# Reshaping an antibody Fv against a bacterial DUF86 protein

The surface this antibody covers on its target, a bacterial DUF86 domain-containing protein, is mostly helical. It combines a hydrophobic patch with a stretch rich in charged and polar side chains.

Target sequence: MLRYNKDKVSKLIFEMQKALNRLDSISKIEKEEFLSNPDKIDSAKYNFILAIESAIDICNHTISHNGFRPPQDYADTFKVLAEQGILQEDFVNNLRNMVKFRNRLLFDFKK

Starting Fv: VH: QVQLQESGAEVMKPGASVKISCKATGYNFRISFMEWMKQRPGGGLEYIGEIIPLLDNIYYNEKFKGKATFTADTSSNTAYMQLSSLTSEDSAVYYCARDQNGDNYWGQGTTLTVSS VL: DIELTQSPATLSVTPGDSVSLSCRASQSILDYLHWYQQKSHEPPRLLIKYASQLVSGIPSRFSGSGSGTDFTLSINSVETEDFGMYFCGQDYGLPITFGGGTKLEIK

Structure prediction before any mutation:
Amino acid sequence: MLRYNKDKVSKLIFEMQKALNRLDSISKIEKEEFLSNPDKIDSAKYNFILAIESAIDICNHTISHNGFRPPQDYADTFKVLAEQGILQEDFVNNLRNMVKFRNRLLFDFKK
Amino acid sequence: QVQLQESGAEVMKPGASVKISCKATGYNFRISFMEWMKQRPGGGLEYIGEIIPLLDNIYYNEKFKGKATFTADTSSNTAYMQLSSLTSEDSAVYYCARDQNGDNYWGQGTTLTVSS
Amino acid sequence: DIELTQSPATLSVTPGDSVSLSCRASQSILDYLHWYQQKSHEPPRLLIKYASQLVSGIPSRFSGSGSGTDFTLSINSVETEDFGMYFCGQDYGLPITFGGGTKLEIK
């Protein structure tokens, strides 16, 4: 049986949904308008990062409250949950792509 | 179904520049990674870098900084890679590839020959 | 950069043989190791993703194993259409890197 703090996980899910809703709104902007607006581009990047980090935090919370093996890094977080049968492989692959996406966005911010 | 169609083979002289195109269909081009790969005679594969077309987010492998330049035209769902100051070391097959959700699709390859 | 070392460079077999191809990473890449097949004049084709996950449409005679630094692609009962080049690639770290390849050829 999974143990987790329901209030903390609910807050993380809410933050993730907020970021996704913002991205959905941004996705409806015409290409030319979006590309000509650096603030909208930066907002999109930030909300991608926030959504992905919220998902990672949910996974880390679950791992720590159930005594699963500690993940070696963000990407390993999802593998730990898959080892426990909590996540399906297809969904883990989606989350891994999200982490890859986040790392690319952070790399761009450093440059 | 995902399809990546690259531009045709090129024969170029040293010192020139070339622009290779990759037209994407069957997925959301604007928010997906488009990766570029080089394969020299003898079979080795090298990652040149990647672009997310909508976000203007580009990563270049350090080996290719100053050599490769990525652009994208989201109205035509086409990614471009320009190679500058060509030398014989640039002779290779160049692939565009899409990586999304663990799936991986490659274009048919563009052969570039640089000779005097 | 994360180096991937494939061995052997060439593997000569008769159809029906079972074979294993090795890929070793210079540092742990967890299970972020993918296997590709490339036939003459074709782009690479993904066979195995994340070390052990068989890609849809790939025959079940292909399998992958390993994690960390040592990875294996296995082909049970090689068929004539399996001859060609095999590459491993990692996307755990940037830049993405590939092994030098193993040529699977008819004996």

Numbering is sequential along each chain, and heavy or light marks an antibody residue. All structures and binding effects here are computed, not measured.

## Round 1: light Asp31Tyr and Tyr32Asp

These replacements swap neighbors in CDR-L1. Light Asp31 forms salt bridges with target Lys79 and Arg96, while Tyr32 rests against target Ala75 and Arg96.

Here the swap lowers predicted binding, so the start remains the running best. No reliable pose emerges, but the acid and the ring probably each suit their original places.

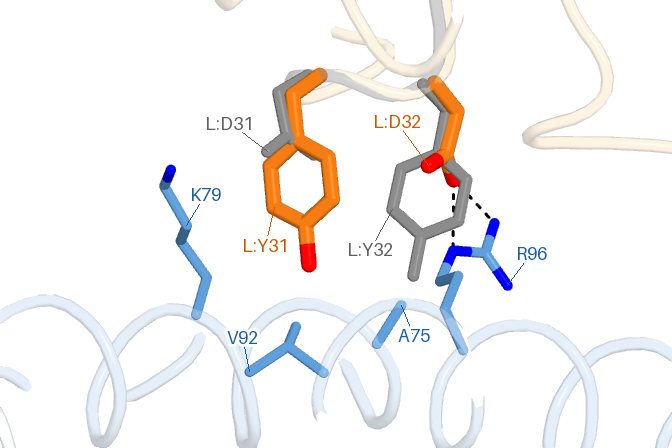
Light Asp31Tyr and Tyr32Asp with target Ala75, Lys79 and Arg96, showing old side chains in gray, new ones in orange and the target's in blue. Here and below, any dashes link polar atoms that lie close in one sampled model; the discussion ignores those that don't recur across predictions.

## Round 2: heavy Leu54Lys, Leu55Val and Asp99Glu, light Tyr50Phe

Heavy Leu54 touches target Phe34, Leu55 meets target Lys45, Phe48 and Phe101, and Asp99 pairs with target Lys100. Light Tyr50 lies on target Asn93 and Arg96.

The set is predicted to weaken binding and is dropped. Again the pose is uncertain. Adding charge and removing bulk at a hydrophobic patch are plausible costs, though neither is isolated.

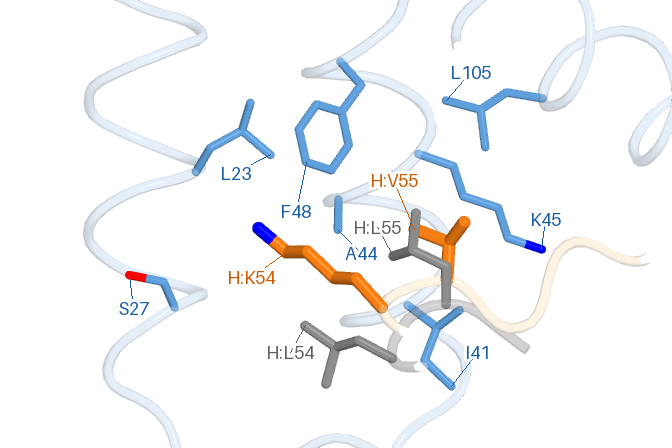
Heavy Leu54Lys and Leu55Val, laid onto the earlier pose, near target Ile41, Lys45 and Phe48.

## Round 3: heavy Asn57Thr

Heavy Asn57, in CDR-H2, sits against target Asp108.

Against the running best, Asn57Thr is predicted to leave binding about the same, and it is not kept. Threonine, also small and polar, preserves that contact, while framework heavy Thr74 stops packing on target Lys31.

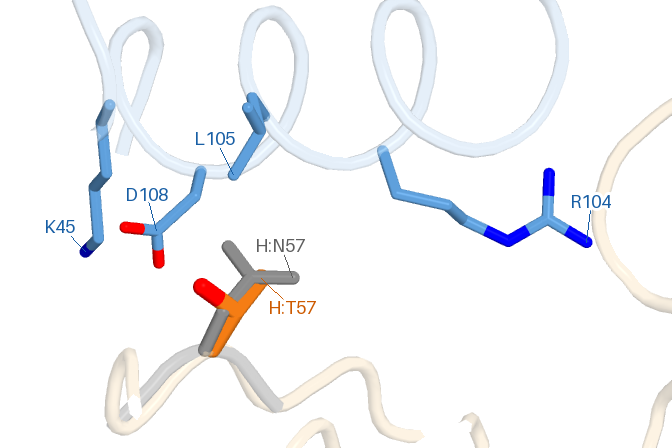
Heavy Asn57Thr with target Arg104 and Asp108.

## Round 4: heavy Glu50Asp

Heavy Glu50, at the base of CDR-H2, both leans on target Arg104 and forms a salt bridge with it.

The Glu50Asp variant looks like a better binder in the prediction and becomes the running best. The salt bridge survives, heavy Asn57 gains a hydrogen bond to the Arg104 backbone, and heavy Glu35 pairs with target Lys100. Some packing disappears, including light Tyr32 on target Arg96. The shorter acid may let the helix carrying Arg104 settle more comfortably.

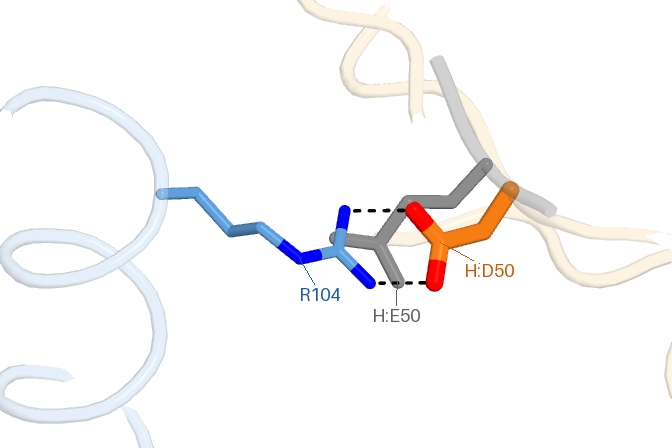
Heavy Glu50Asp with target Arg104.

## Round 5: heavy Gly102Arg

Heavy Gly102, in CDR-H3, has no consistent contact with the target.

Should Gly102Arg be adopted, the target is expected to be held more tightly, so it is carried forward. The arginine finds no steady partner either. Heavy Ile52 and Asn57 now pack on target Arg104, and target Lys100 trades its salt bridges to heavy Glu35 and Asp99 for a backbone hydrogen bond with heavy Gln100. Any benefit seems indirect, perhaps through loop shape.

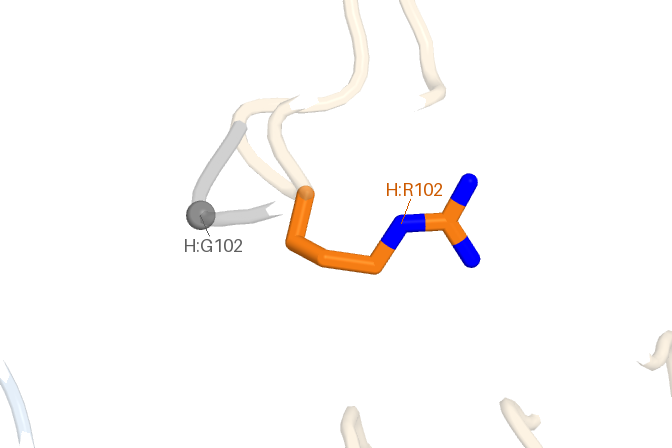
Heavy Gly102Arg, with the old binder laid onto the new pose and no target residue near enough to draw.

## Round 6: heavy Arg30Gln, light Tyr50Glu

Heavy Arg30, in CDR-H1, is close to the like charge of target Lys31. Light Tyr50, in CDR-L2, covers target Asn93 and Arg96.

Here the pair lowers predicted binding and is discarded. Gln30 makes no lasting contact, and Glu50 gains a salt bridge to Arg96 but leaves Asn93. The pose shifts, and heavy Asn57 loses backbone hydrogen bonds with target Arg104. The new charge pair apparently cannot make up for the lost ring and the rearrangement.

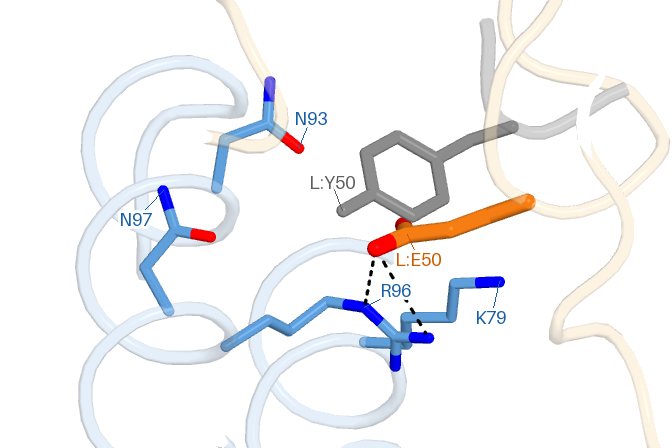
Light Tyr50Glu with target Asn93 and Arg96.

## Round 7: heavy Leu55Phe and Asn101Asp

Heavy Leu55, in CDR-H2, now packs only on target Lys45. Heavy Asn101, in CDR-H3, grazes target Asn97.

Together the replacements strengthen predicted binding and give a new running best. Phe55 nestles among target Ile41, Ala44, Lys45, Phe48, Phe101 and Leu105, while Asp101 still only grazes Asn97. Light Tyr32 also regains target Arg96. Filling a hydrophobic pocket with a flat ring is the likeliest explanation, although neither replacement is tested alone.

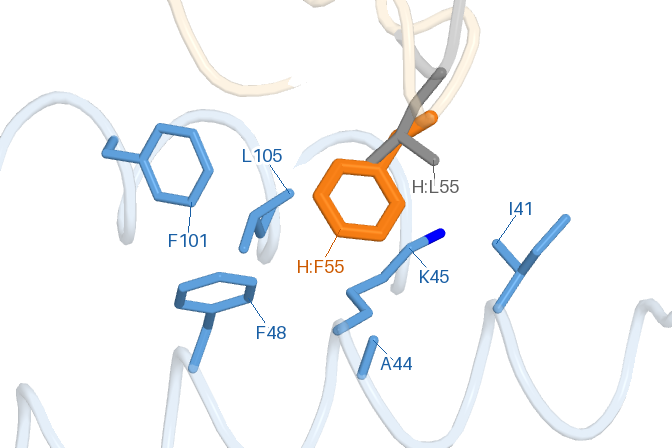
Heavy Leu55Phe with target Ile41, Ala44, Lys45, Phe48, Phe101 and Leu105.

## Round 8: heavy Asn57Thr and Tyr59His

Heavy Asn57 now packs on target Arg104 and hydrogen bonds to it. Nearby in CDR-H2, Tyr59 only brushes that arginine.

Against the running best, the pair is predicted to give an essentially unchanged binder and is set aside. Thr57 touches Arg104 and target Asp108 but hydrogen bonds to Asp108 instead, which looks like an even trade. His59 stays marginal.

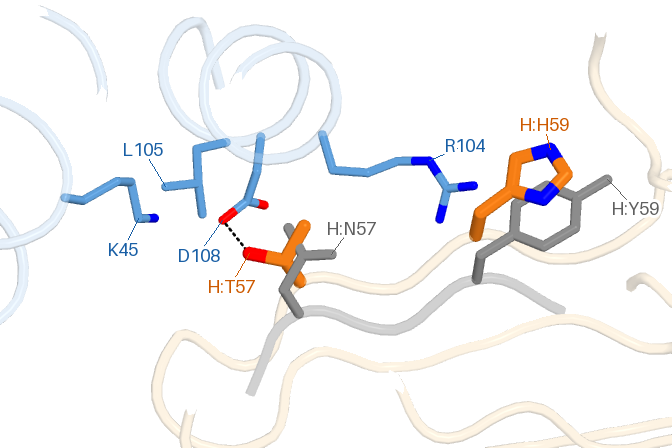
Heavy Asn57Thr and Tyr59His with target Arg104 and Asp108.

## Round 9: heavy Asn28Asp, Arg30Gly, Asn57Thr and Tyr59His

The previous pair returns with replacements in CDR-H1, where heavy Asn28 has no steady contact and Arg30 skims target Lys31.

This variant looks like a better binder in the prediction, and all four replacements are kept. Thr57 again hydrogen bonds to target Asp108, while heavy His59 and light Leu94 now pack on target Arg104. Since the pair alone was neutral, the CDR-H1 changes appear to matter, possibly in combination with it. Neither Asp28 nor Gly30 holds a contact, but less positive charge near Lys31 may help.

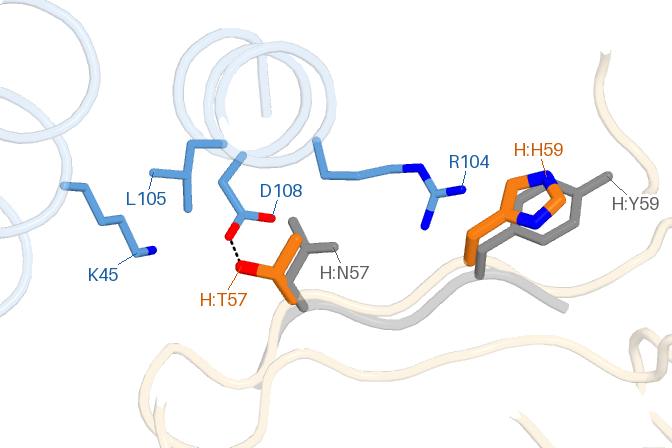
Heavy Asn57Thr and Tyr59His beside target Arg104, Leu105 and Asp108.

## Round 10: light Tyr50Phe

Light Tyr50 still lies across target Asn93 and Arg96.

Should Tyr50Phe be adopted, the target is expected to be held about equally tightly, so tyrosine stays. Phenylalanine keeps both contacts, suggesting that the ring does the work and the hydroxyl is dispensable.

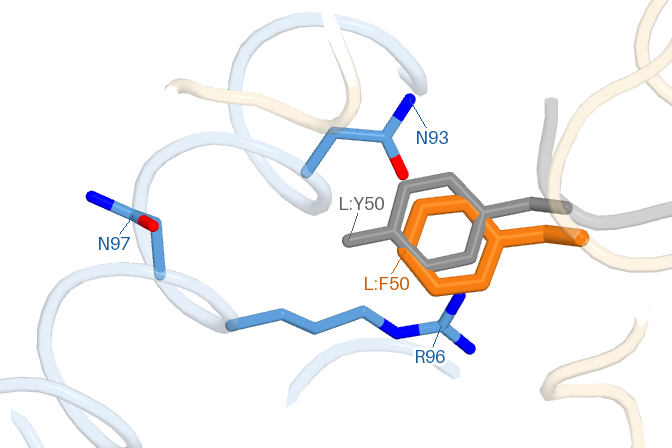
Light Tyr50Phe with target Asn93 and Arg96.

## Round 11: light Ser52Asn

Light Ser52, in CDR-L2, has no regular partner on the target.

Here Ser52Asn keeps predicted binding steady and is not retained. Asparagine just reaches target Glu89, probably too faintly to matter.

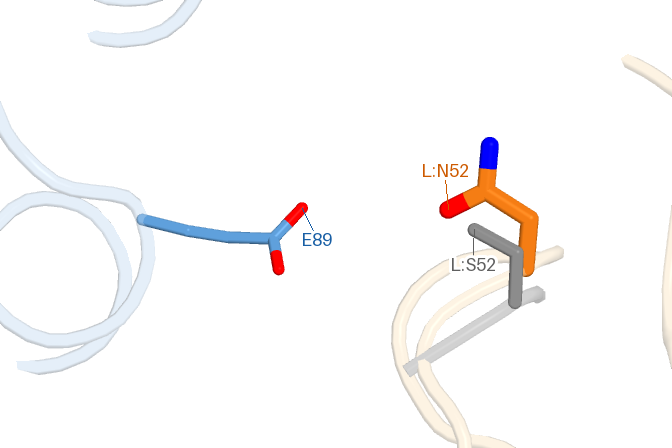
Light Ser52Asn with target Glu89.

## Round 12: heavy Ile31Phe, light Pro95Thr

Heavy Ile31, in CDR-H1, rests on target Phe101. Light Pro95, in CDR-L3, makes no steady contact.

The pair weakens modelled binding and is dropped. Phe31 meets target Phe48 instead of Phe101, Thr95 finds no partner, and heavy Ile58 gains a backbone hydrogen bond to target Lys111. The cost could lie in leaving Phe101 or in losing a proline that shapes the loop.

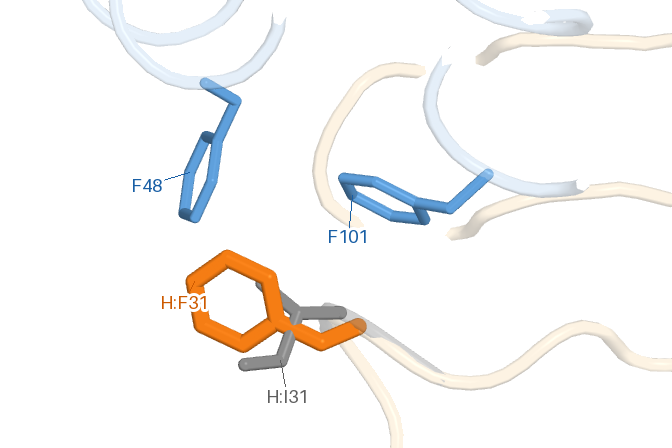
Heavy Ile31Phe with target Phe48 and Phe101.

## Round 13: heavy Asp99Tyr, light Tyr50Val

Heavy Asp99, in CDR-H3, now only brushes target Lys100, while light Tyr50 covers target Asn93 and Arg96.

Against the running best, the pair is predicted to make a poorer binder and is left behind. Tyr99 has no stable contact, and Val50 hardly reaches the ring's partners. Light Tyr32 and Asp91 pick up Lys100, but light Gln53 and Leu94 lose packing on target Glu89 and Arg104, respectively. Valine is probably too short, though Tyr99 may contribute.

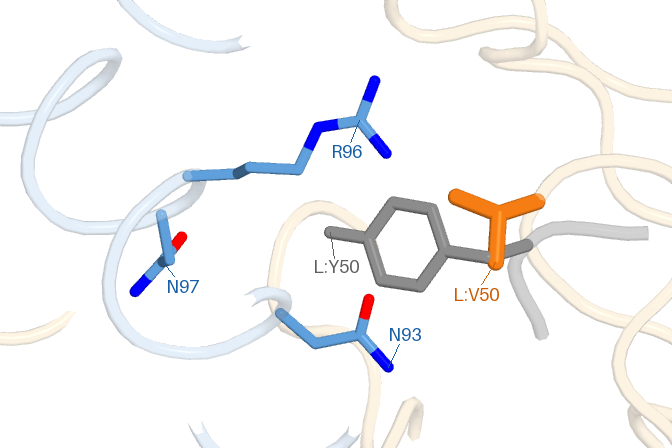
Light Tyr50Val with target Asn93 and Arg96.

## Round 14: heavy Asp99Asn and Gln100Ser, light Gln53Ser and Leu94Gln

Heavy Asp99 and Gln100 skim target Lys100 and Asn97, respectively. Light Gln53 packs on target Glu89 and hydrogen bonds to target Asn93, and light Leu94 leans on target Arg104.

This variant looks like a far worse binder in the prediction and is discarded. Ser53 loses the hydrogen bond, Gln94 scarcely meets Arg104, Asn99 remains marginal and Ser100 has no steady contact. Gains elsewhere, such as light Tyr32 bonding to target Asp73, do not compensate. Loosening both light-chain contacts is a likely cause, but the losses cannot be apportioned.

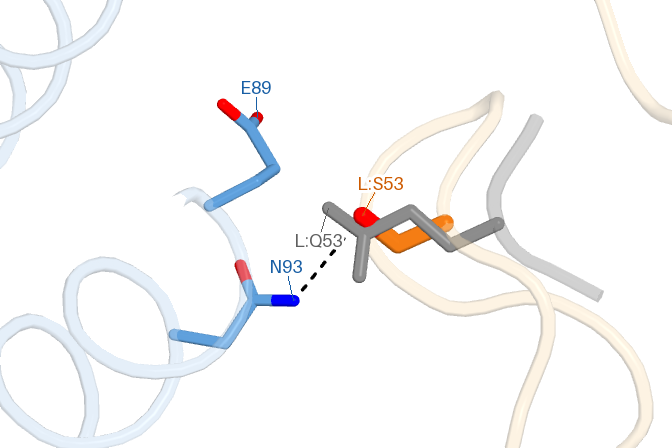
Light Gln53Ser with target Glu89 and Asn93.

## Round 15: heavy Arg102Gly

This reverses round 5. Heavy Arg102 still has no steady target contact.

Should Arg102Gly be adopted, the predicted grip stays about the same, so arginine remains. Glycine merely grazes target Asn97. The earlier benefit seems to depend on the surrounding sequence, and the contacts do not say why.

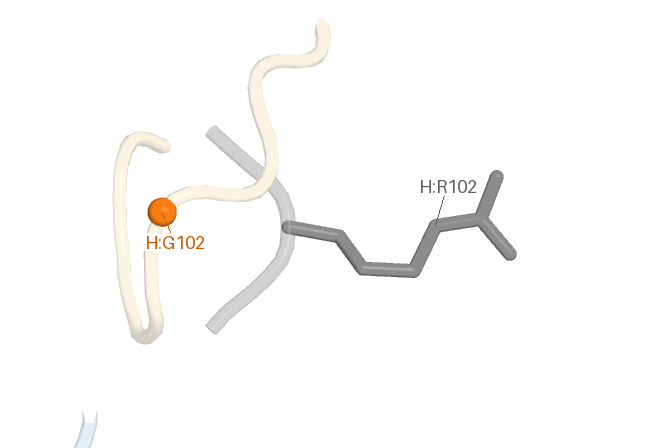
Heavy Arg102Gly, with the old binder laid onto the new pose and no target residue within drawing range.

## Round 16: light Leu30His

Light Leu30, in CDR-L1, faintly touches target Gln72 and Asp73.

Here Leu30His keeps computed binding level and is not kept. Histidine packs on Asp73 and hydrogen bonds to it, but that bond may only replace one with water.

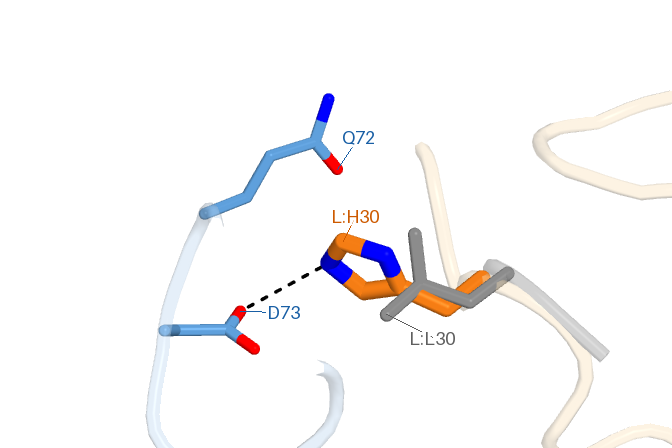
Light Leu30His with target Gln72 and Asp73.

## Round 17: heavy Leu54Phe and Phe55Trp

Heavy Leu54 touches target Phe34, and Phe55 occupies the hydrophobic pocket.

Enlarging both weakens predicted binding, so the running best stands. Phe54 adds target Leu35, and Trp55 gains Phe34 but loses target Leu105. The bulkier pair may fit less snugly despite its wider reach.

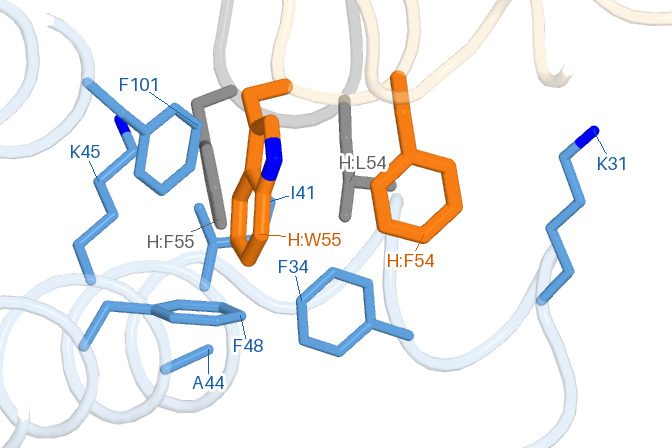
Heavy Leu54Phe and Phe55Trp with target Phe34, Ile41, Phe48 and Phe101.

## The overall best design

The best design comes from round 9, with heavy Asn28Asp, Arg30Gly, Glu50Asp, Leu55Phe, Asn57Thr, Tyr59His, Asn101Asp and Gly102Arg and an unchanged light chain. It is predicted to bind far better than the start, through a confidently modelled interface.

Final Fv: VH: QVQLQESGAEVMKPGASVKISCKATGYDFGISFMEWMKQRPGGGLEYIGDIIPLFDTIHYNEKFKGKATFTADTSSNTAYMQLSSLTSEDSAVYYCARDQDRDNYWGQGTTLTVSS VL: DIELTQSPATLSVTPGDSVSLSCRASQSILDYLHWYQQKSHEPPRLLIKYASQLVSGIPSRFSGSGSGTDFTLSINSVETEDFGMYFCGQDYGLPITFGGGTKLEIK

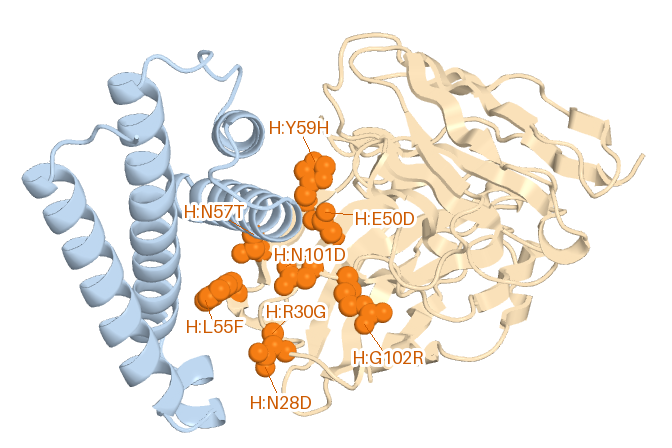
The final complex, with the target pale blue, the binder pale orange and side chains that differ from the start as orange spheres.

## What this target wants from a binder

At the hydrophobic patch, the predictions favor phenylalanine at heavy 55, flanked by Leu54 on target Phe34 and by heavy Ile31, Phe33 and Ile52 on target Phe101. Target Arg104 suits a short acid at heavy 50, with heavy Phe33, His59 and light Leu94 packed around it. Heavy 57 takes a small hydrogen-bonding side chain.

On the light chain, they favor Asp31 facing target Lys79 and Arg96, Tyr32 on target Ala75, an aromatic ring at 50, and Gln53 reaching target Glu89 and Asn93.

Judging from combined replacements, avoid swapping light 31 and 32, removing the light 50 ring, trimming light 53 while making light 94 polar, and enlarging heavy 54 and 55 together. An extra salt bridge or hydrogen bond does not by itself ensure better predicted binding.